# A nanobody against the flagellar assembly factor FliW

The target is FliW from Alicyclobacillaceae: MLIHTTRFGNLEVGDQQVLTFPKGLPGFEDLKRYVMIELEEYQPFLFMQSLEDPDLTFILMDPYPYVSDYPNRDTIRKEAGWDTVETGHILVRVIATIARNGVITLNLLAPILIHTRNNTGEQVILHAFNHLSFRYPLVMTCLKESTEVQGSCSY

The starting nanobody, numbered sequentially along its chain, is: DVQLVESGGGLVHPGGSLRLSCAASGRTSSLAGMGWFRQAPGKDREFVAAIIFLLEAEYYADSVQGRFTISRDNDKNSVYLQMNSLKPEDTAVYYCAARRKLSRTDGPEEFDYWGRGTQVTVSS

The two are predicted to dock like this:
Amino acid sequence: MLIHTTRFGNLEVGDQQVLTFPKGLPGFEDLKRYVMIELEEYQPFLFMQSLEDPDLTFILMDPYPYVSDYPNRDTIRKEAGWDTVETGHILVRVIATIARNGVITLNLLAPILIHTRNNTGEQVILHAFNHLSFRYPLVMTCLKESTEVQGSCSY
Amino acid sequence: DVQLVESGGGLVHPGGSLRLSCAASGRTSSLAGMGWFRQAPGKDREFVAAIIFLLEAEYYADSVQGRFTISRDNDKNSVYLQMNSLKPEDTAVYYCAARRKLSRTDGPEEFDYWGRGTQVTVSS
């Protein structure tokens, strides 16, 4: 189907590309269908575009390359009640927010889980890990070197 | 395959304002971001500001933070640098630059395309 988006213009989306959130996302419960957009130019970021709201795009990252000691997928699937889903069929993504001067904040407390076999997703709160920040800061210049800031460049 | 053309430079008194424009043409759909650098006589080219298009992220050098604003227009082929509260030390040739991919640094070596530059002179 052809969809219009504010961020990406017009997109052609096939049925197999549709990612469904049966419960929606917190704050956006009525918006249930999304598409993942991966652009080489914007790695390591991914975009999750609503099919129902042209203006709504979430920016996501894989947390594991950048966040030491993040709970492993098996732990997260159990915390989320996804016990019947094989760990190898689960993607873990976190919402990234880009603040002024390129500071990236990651919502580590509430990851998005994606079931790769049926293309469903859920945002879950890791209650047993409530020490995790929902605004974990990264700078763009430290995407592979989390301990170093390179002046004014956010990447 | 990408061409950048700056405009809007000129002479202005201290405390004044200028707006620079950069029009991009050619294969612009693959660009991830655009920015501005400047070079005063006898100095190295230095970063001023950049915008990363699909992240909608704006970045500034410390020396211009709060005085300069980078923006992109709705057709996404032009970026602007609004320069307010200009000082004599802002005098330089200002270069528009563009990049195809995100990078770990904002040095000039990380930008793939460059304009010819426009002179900004802040003087009494």
């Amino acid at each position: 189907m052809l969809i219009h988006t504010t961020r990406f213009g017009n997109l052609e989306v096939g049925d197999q590309q549709v990612l469904t959130f049966p419960k929606g996302l917190p704050g956006f419960e009525d918006l249930k269908r999304y598409v993942m957009i991966e652009l080489e130019e914007y790695q390591p970021f991914l975009f999750m575009q609503s099919l129902e709201d042209p203006d709504l795009t979430f920016i996501l990252m894989d947390p594991y390359p950048y966040v030491s000691d993040y709970p492993n997928r098996d732990t997260i699937r159990k915390e989320a009640g996804w016990d019947t889903v094989e760990t190898g069929h689960i993607l873990v993504r976190v919402i990234a927010t880009i603040a002024r001067n390129g500071v990236i904040t990651l919502n580590l407390l509430a990851p998005i889980l994606i079931h790769t076999r049926n293309n469903t997703g859920e945002q879950v709160i890791l209650h047993a890990f409530n020490h995790l920040s929902f605004r974990y800061p990264l700078v763009m210049t430290c995407l592979k070197e989390s301990t170093e800031v390179q002046g004014s460049c956010s990447y | 395959d990408v061409q950048l053309v700056e405009s809007g430079g000129g002479l202005v008194h201290p405390g004044g304002s200028l707006r620079l424009s950069c029009a991009a043409s050619g294969r612009t759909s693959s660009l991830a971001g655009m920015g501005w650098f400047r070079q005063a006589p006898g100095k190295d080219r230095e970063f001023v500001a950049a915008i990363i298009f699909l992240l909608e992220a704006e970045y500034y050098a410390d020396s211009v933070q709060g005085r300069f604003t980078i923006s992109r227009d709705n057709d996404k082929n032009s970026v602007y640098l609004q320069m307010n509260s200009l000082k004599p030390e802002d005098t330089a040739v200002y270069y528009c630059a563009a990049r195809r991919k995100l990078s770990r640094t904002d040095g000039p070596e990380e930008f793939d395309y460059w304009g010819r530059g426009t002179q900004v002179t802040v003087s009494s």

All structures and outcomes here are computed, and none is confirmed by experiment.

## CDR3 and the surface around target Tyr42

Binder Leu102 rests on target Tyr42 and Phe45 and shares a backbone hydrogen bond with Glu41. Is it true that changing Leu102 to Met weakens predicted binding?

Yes, greatly, so the starting design remains the template, the best design so far. The variant cannot be placed on the target with confidence. Leucine's compact, branched shape may suit these aromatic rings better than flexible methionine does.

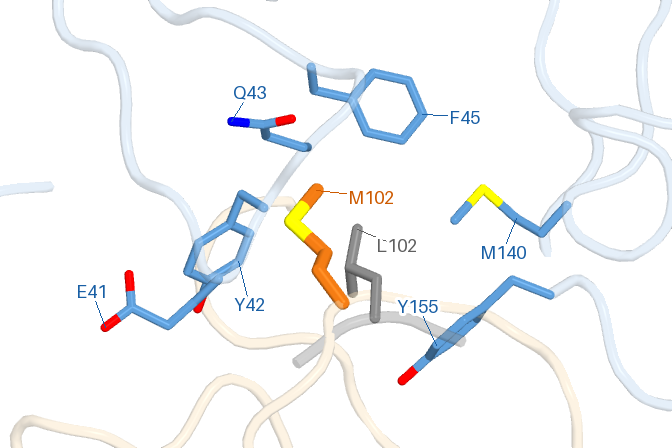
Leu102 to Met, overlaid on the earlier pose near target Tyr42 and Phe45, with the old side chain gray, the new one orange and target residues blue. In every panel, a dashed line is a polar contact in that particular model; some don't hold up in repeat predictions, and the text doesn't count them.

Binder Lys101 forms a salt bridge with target Glu40. Is the nanobody expected to bind better with Lys101 to Leu?

No, it is expected to bind far worse. No reliable pose emerges, but a hydrophobic side chain plausibly sits poorly beside this acidic stretch of the target.

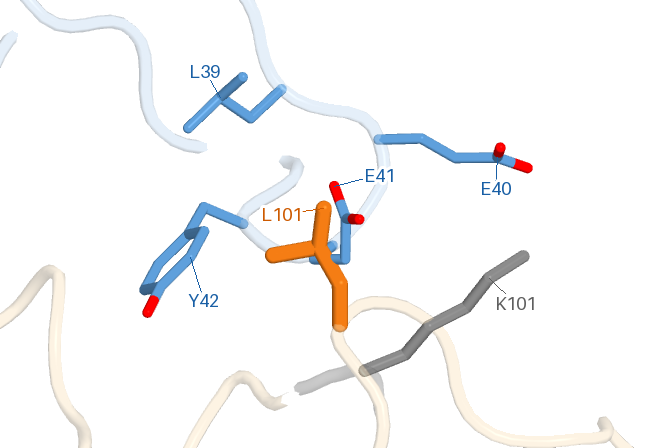
Lys101 to Leu, overlaid on the earlier pose near target Glu40 and Glu41.

Binder Ala32 touches target Tyr42, while binder Leu55 nestles among target Tyr42, Phe45, Phe47 and Ile59. If Ala32 to Lys and Leu55 to Asn are introduced together, is binding predicted to drop?

Yes, it is predicted to drop steeply, and the pose becomes uncertain. Polar side chains probably suit this hydrophobic patch badly, though the step cannot separate the two mutations.

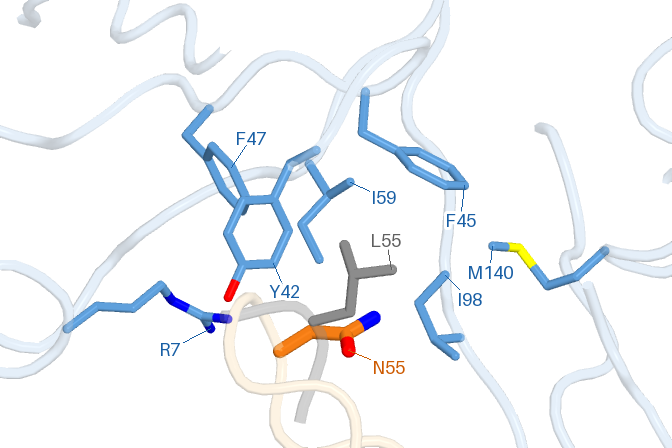
Leu55 to Asn, overlaid on the earlier pose near target Tyr42, Phe45 and Phe47.

Binder Arg104 makes a salt bridge with target Glu145. Which way should Arg104 to Trp shift affinity?

Neither way: predicted affinity is about level, and the template keeps arginine. Tryptophan lies against target Phe45, Ile104, Met140 and Leu143, so hydrophobic contact may make up for the lost charge pair.

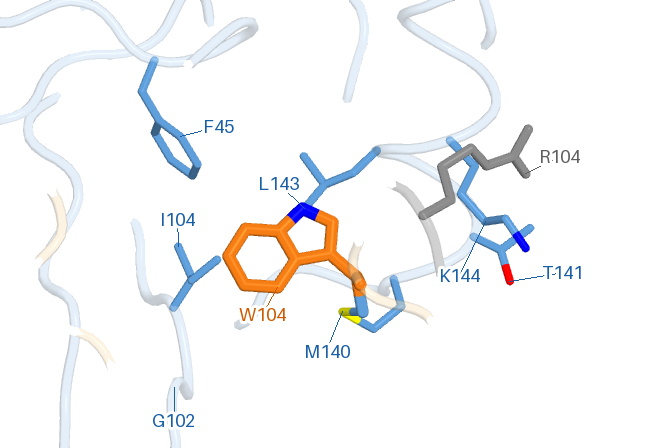
Arg104 to Trp, with target Phe45, Ile104, Met140 and Leu143.

## The CDR1 and CDR2 loops

Binder Ala32 meets target Tyr42 through both packing and a backbone hydrogen bond. Would a colleague be justified in expecting poorer binding from Ala32 to Val?

No, predicted binding is stronger, and Val32 enters the template. Valine keeps both interactions and also reaches target Glu41, probably filling space that alanine leaves empty. Binder Lys101 loses its salt bridge to target Glu40, so that particular pair appears dispensable.

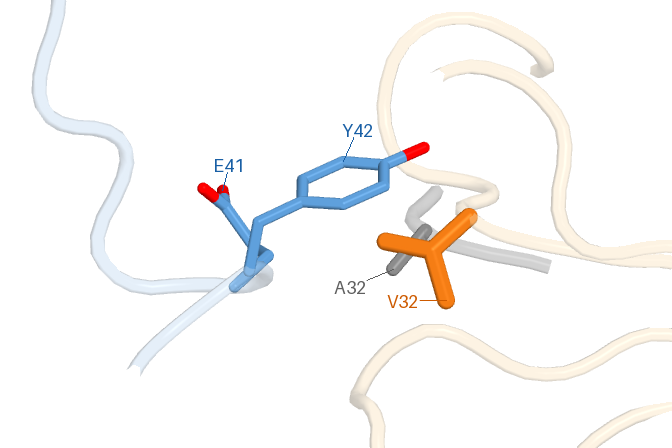
Ala32 to Val, with target Glu41 and Tyr42.

Binder Tyr59 leans on target Asn101 and Gly102. Does Tyr59 to Glu improve modelled binding?

No, modelled binding is about the same, and tyrosine stays. Glutamate only grazes target Met140, which suggests that tyrosine's contacts add little in this pose.

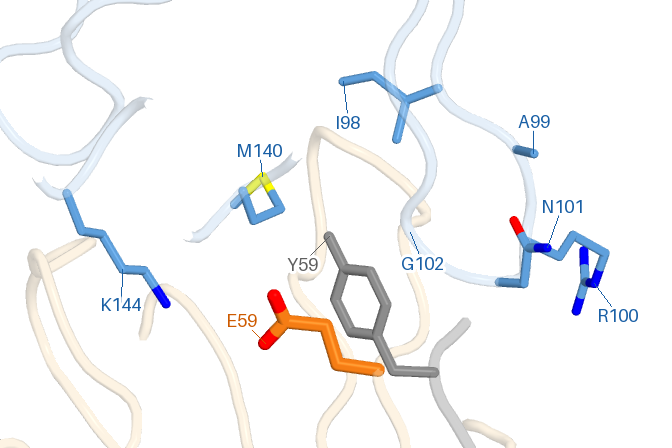
Tyr59 to Glu, with target Asn101, Gly102 and Met140.

Binder Val32 touches target Glu41 and Tyr42, and binder Glu56 lies against target Arg7 in a salt bridge. Assuming Val32 to Ala and Glu56 to Asp are both made, is binding predicted to fall?

Yes, the predicted fall is large. Alanine gives up target Glu41, while aspartate keeps the salt bridge but no longer packs against Arg7. Undoing the valine gain probably explains part of the loss, and the shorter acid may add to it.

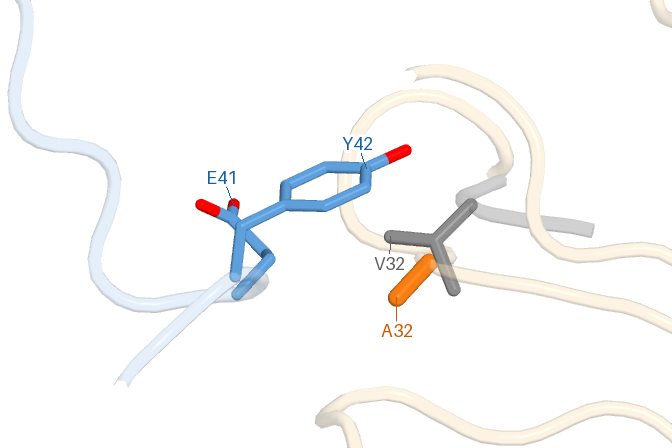
Val32 to Ala, with target Glu41 and Tyr42.

With binder Tyr59 still against target Asn101 and Gly102, in which direction does Tyr59 to Asp move affinity?

Computed affinity hardly moves, and the template is unchanged. Aspartate finds no lasting contact, and binder Leu102 loses its backbone hydrogen bond to target Glu41. Again, tyrosine seems to contribute little here.

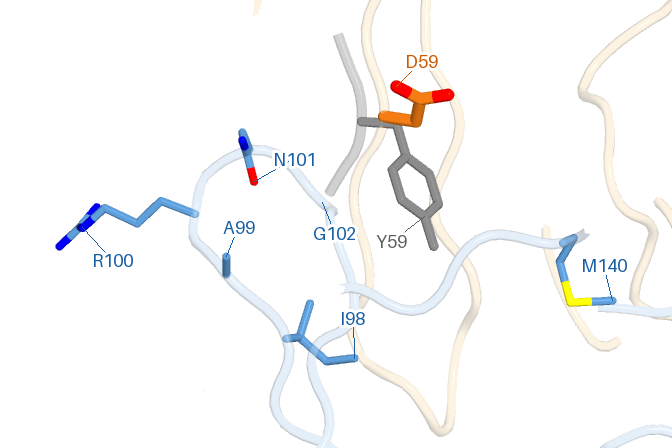
Tyr59 to Asp, with target Asn101 and Gly102.

Binder Leu54 sits among target Arg7, Phe8, Tyr42 and Phe47, with backbone hydrogen bonds to Arg7 and Tyr42. Is it fair to suspect that Leu54 to Val weakens binding?

Yes, predicted binding is far weaker, with no trustworthy pose to inspect. Valine is shorter and branches next to the backbone, so it may fail to fill this site.

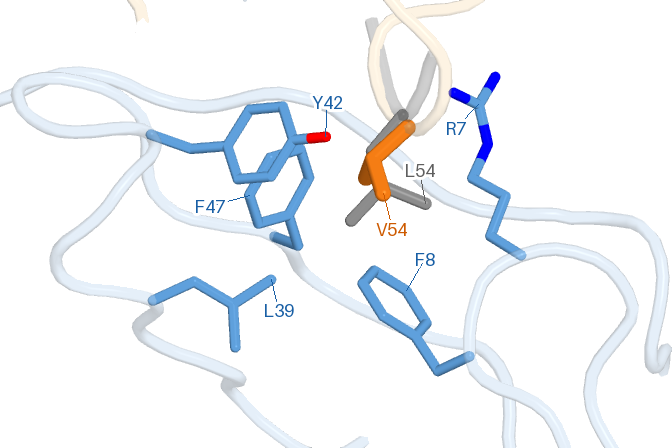
Leu54 to Val, with target Arg7, Phe8, Tyr42 and Phe47.

## Around target Gly102

Binder Tyr59 contacts target Asn101 and Gly102, whereas binder Asp106 has no stable partner on the target. Does the nanobody bind better with Tyr59 to Phe and Asp106 to Phe?

Yes, it is predicted to bind better, and both mutations join the template. The pose shifts, with Phe59 against target Gly102 and Ile104, and Phe106 against target Tyr155. Binder Arg104 gains contact with target Met140 and trades packing on Thr141 for a backbone hydrogen bond to it. Added hydrophobic contact is a likely reason, but neither mutation can be credited alone.

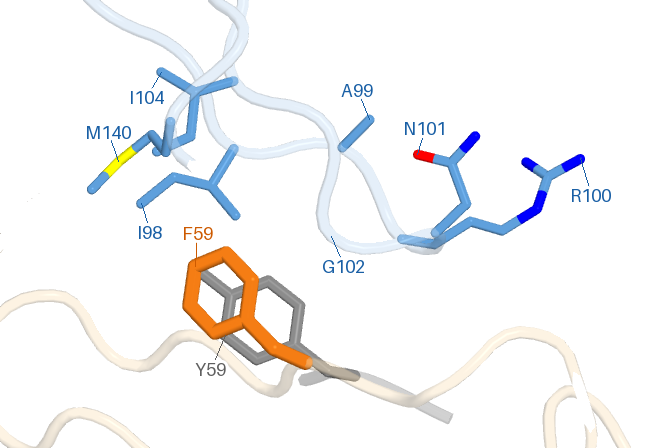
Tyr59 to Phe, with target Gly102, Ile104 and Met140.

Binder Phe59 now covers target Gly102 and Ile104. Supposing Phe59 to Glu is introduced, is binding expected to decline?

Yes, a large decline is expected. Glutamate touches target Asn101 and hydrogen bonds to the backbone there and at Gly102. The pose moves, parting binder Ile52 from target Tyr42 and breaking the bond from binder Arg104 to target Thr141. Since glutamate is tolerated in place of tyrosine in the earlier template, the newer pose seems to depend more on a ring here.

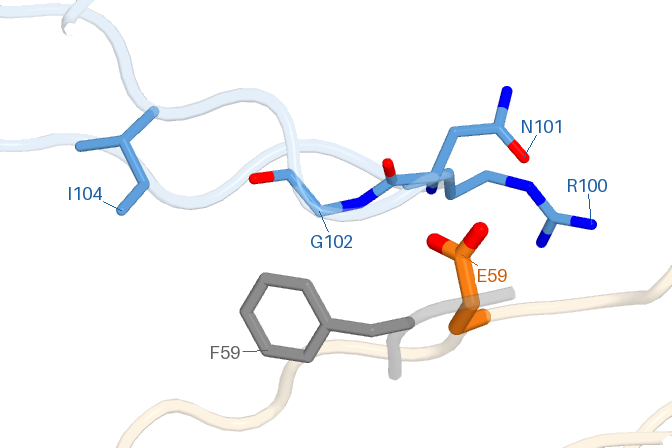
Phe59 to Glu, with target Asn101, Gly102 and Ile104.

## The pocket by target Arg7 and Phe8

Binder Leu54 contacts target Arg7, Phe8, Tyr42 and Phe47, and binder Phe106 touches target Tyr155. Where do Leu54 to Ile and Phe106 to Trp together take affinity?

Predicted affinity goes sharply downward. Isoleucine keeps the backbone hydrogen bonds but stops packing against target Arg7, and tryptophan finds no steady partner. Binder Leu55 also loses target Ile59, and binder Arg104 loses target Met140. From this step alone, either mutation could be responsible.

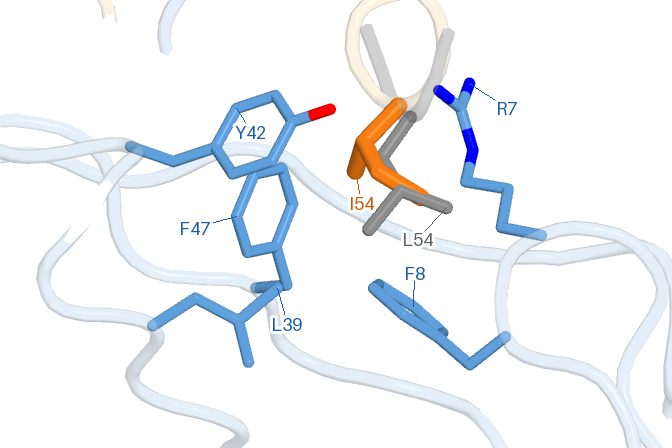
Leu54 to Ile, with target Arg7, Phe8, Tyr42 and Phe47.

Binder Leu54 occupies that same pocket in the template. Is it true that Leu54 to Ile on its own gives poorer binding?

Yes, computed binding is much poorer even with Phe106 retained. Packing on target Arg7 is lost again, as is the contact of binder Leu55 with target Ile59. Isoleucine matches leucine in size but branches early like valine, so shape appears to be what matters.

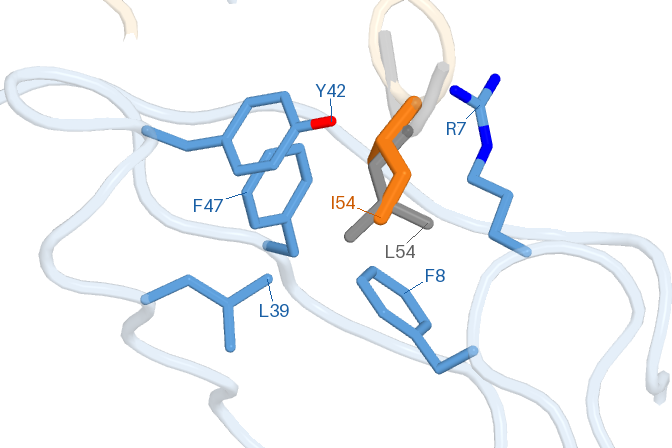
Leu54 to Ile as a single mutation, with target Arg7, Phe8 and Tyr42.

## CDR3 and the target's aromatic patch

Binder Arg99 makes no sustained contact with the target. Does Arg99 to Leu make for better binding?

Yes, predicted binding improves, and Leu99 is carried into the template. Leucine makes no sustained contact either, so its own contacts do not explain the gain. Elsewhere, binder Glu58 gains a backbone hydrogen bond with target Gly102, while binder Arg104 leaves target Met140. An indirect effect on loop shape is possible.

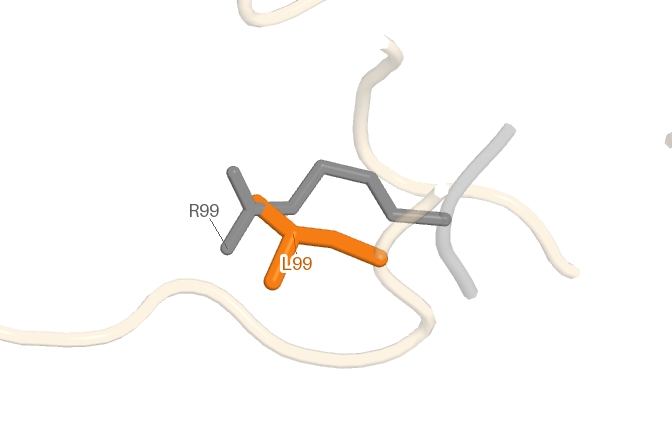
Arg99 to Leu, with no target residue near enough to draw.

Binder Leu55 is surrounded by target Tyr42, Phe45, Phe47, Ile59 and Ile98. If Leu55 to Phe is made, is binding predicted to drop?

Yes, it is predicted to drop, so leucine stays. The ring touches the same residues, but binder Ile52 loses target Tyr42, binder Lys101 loses target Glu41, and the bond from binder Glu58 to target Gly102 breaks. The extra bulk may push neighbouring parts of the interface apart.

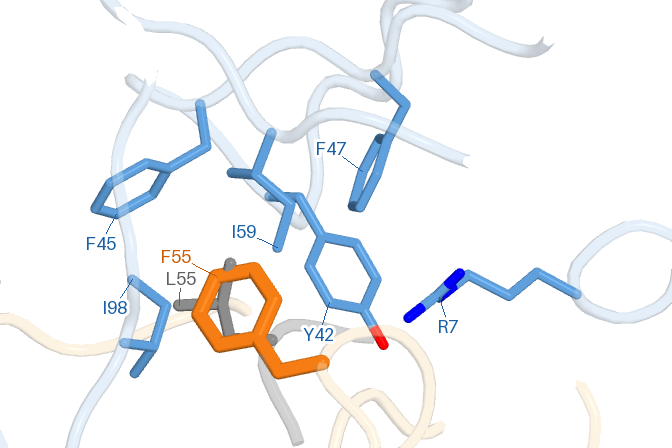
Leu55 to Phe, with target Tyr42, Phe45, Phe47, Ile59 and Ile98.

In this template, binder Arg104 has no persistent target contact, and binder Phe106 rests on target Met140. Which way does affinity go with Arg104 to Lys and Phe106 to Ser?

Modelled affinity falls a long way. In a shifted pose, lysine just brushes target Leu143 and Tyr155, while serine touches Leu143 and shares a backbone hydrogen bond with it. Losing the ring on Met140 is a plausible cause, although the two mutations are not tested apart.

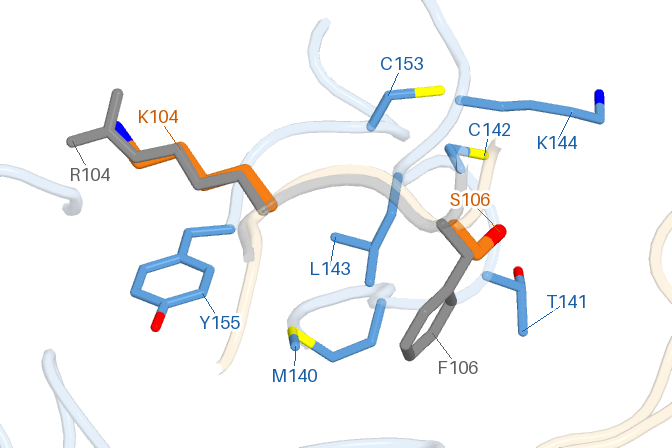
Arg104 to Lys and Phe106 to Ser, with target Met140, Leu143 and Tyr155.

Binder Leu102 still lies on target Tyr42 and Phe45 and bonds to the Glu41 backbone, while binder Thr105 has no regular target contact. Would a colleague's forecast of weaker binding hold for Leu102 to Pro with Thr105 to Arg?

Yes, predicted binding is far weaker, and the template stands. Proline touches only target Glu41, and arginine finds no lasting partner. As the pose shifts, binder Phe59 gains target Asn101, but binder Ile52, Glu58 and Lys101 each lose a contact. Proline lacks a backbone NH and leucine's reach, which could explain the loss, though arginine may contribute.

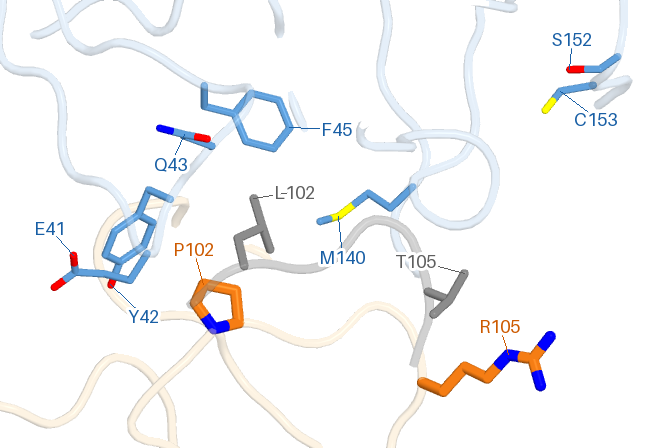
Leu102 to Pro and Thr105 to Arg, with target Glu41, Tyr42 and Phe45.

## The whole interface

The best design carries Ala32 to Val, Tyr59 to Phe, Arg99 to Leu and Asp106 to Phe. It is predicted to bind far better than the starting nanobody, with a confidently modelled interface.

Its sequence is: DVQLVESGGGLVHPGGSLRLSCAASGRTSSLVGMGWFRQAPGKDREFVAAIIFLLEAEFYADSVQGRFTISRDNDKNSVYLQMNSLKPEDTAVYYCAALRKLSRTFGPEEFDYWGRGTQVTVSS

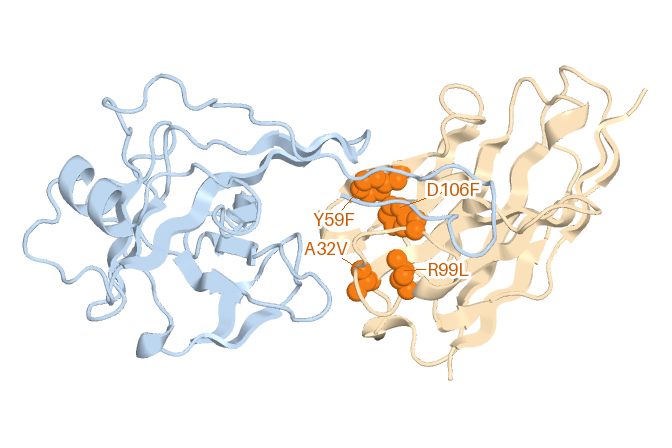
The final complex, with the target pale blue, the binder pale orange and side chains that differ from the start as orange spheres.

What does FliW want from a binder?

The predictions favor closely fitting hydrophobic side chains around target Tyr42, Phe45 and Phe47. Leucines at binder positions 54, 55 and 102 carry this core, supported by Val32 and Ile52. Backbone hydrogen bonds from binder positions 32, 54, 58 and 102 help hold it in place.

At the edges, they favor keeping binder Glu56 against target Arg7 and binder Lys101 beside target Glu41. They also favor phenylalanines together at binder positions 59 and 106, both finally touching target Met140, and leucine at 99, which seems to act indirectly. Binder position 104 accepts arginine or tryptophan, at least in the starting design.

The changes to avoid, by these predictions, are early branching at binder position 54, extra bulk at 55, leucine at 101, methionine at 102, and glutamate at 59 once the phenylalanine pair is present. Polar residues in the core and proline at 102 also look unfavorable, though they appear only in paired mutations. Hydrophobic character alone does not seem to be enough for this surface, because the shape has to fit as well.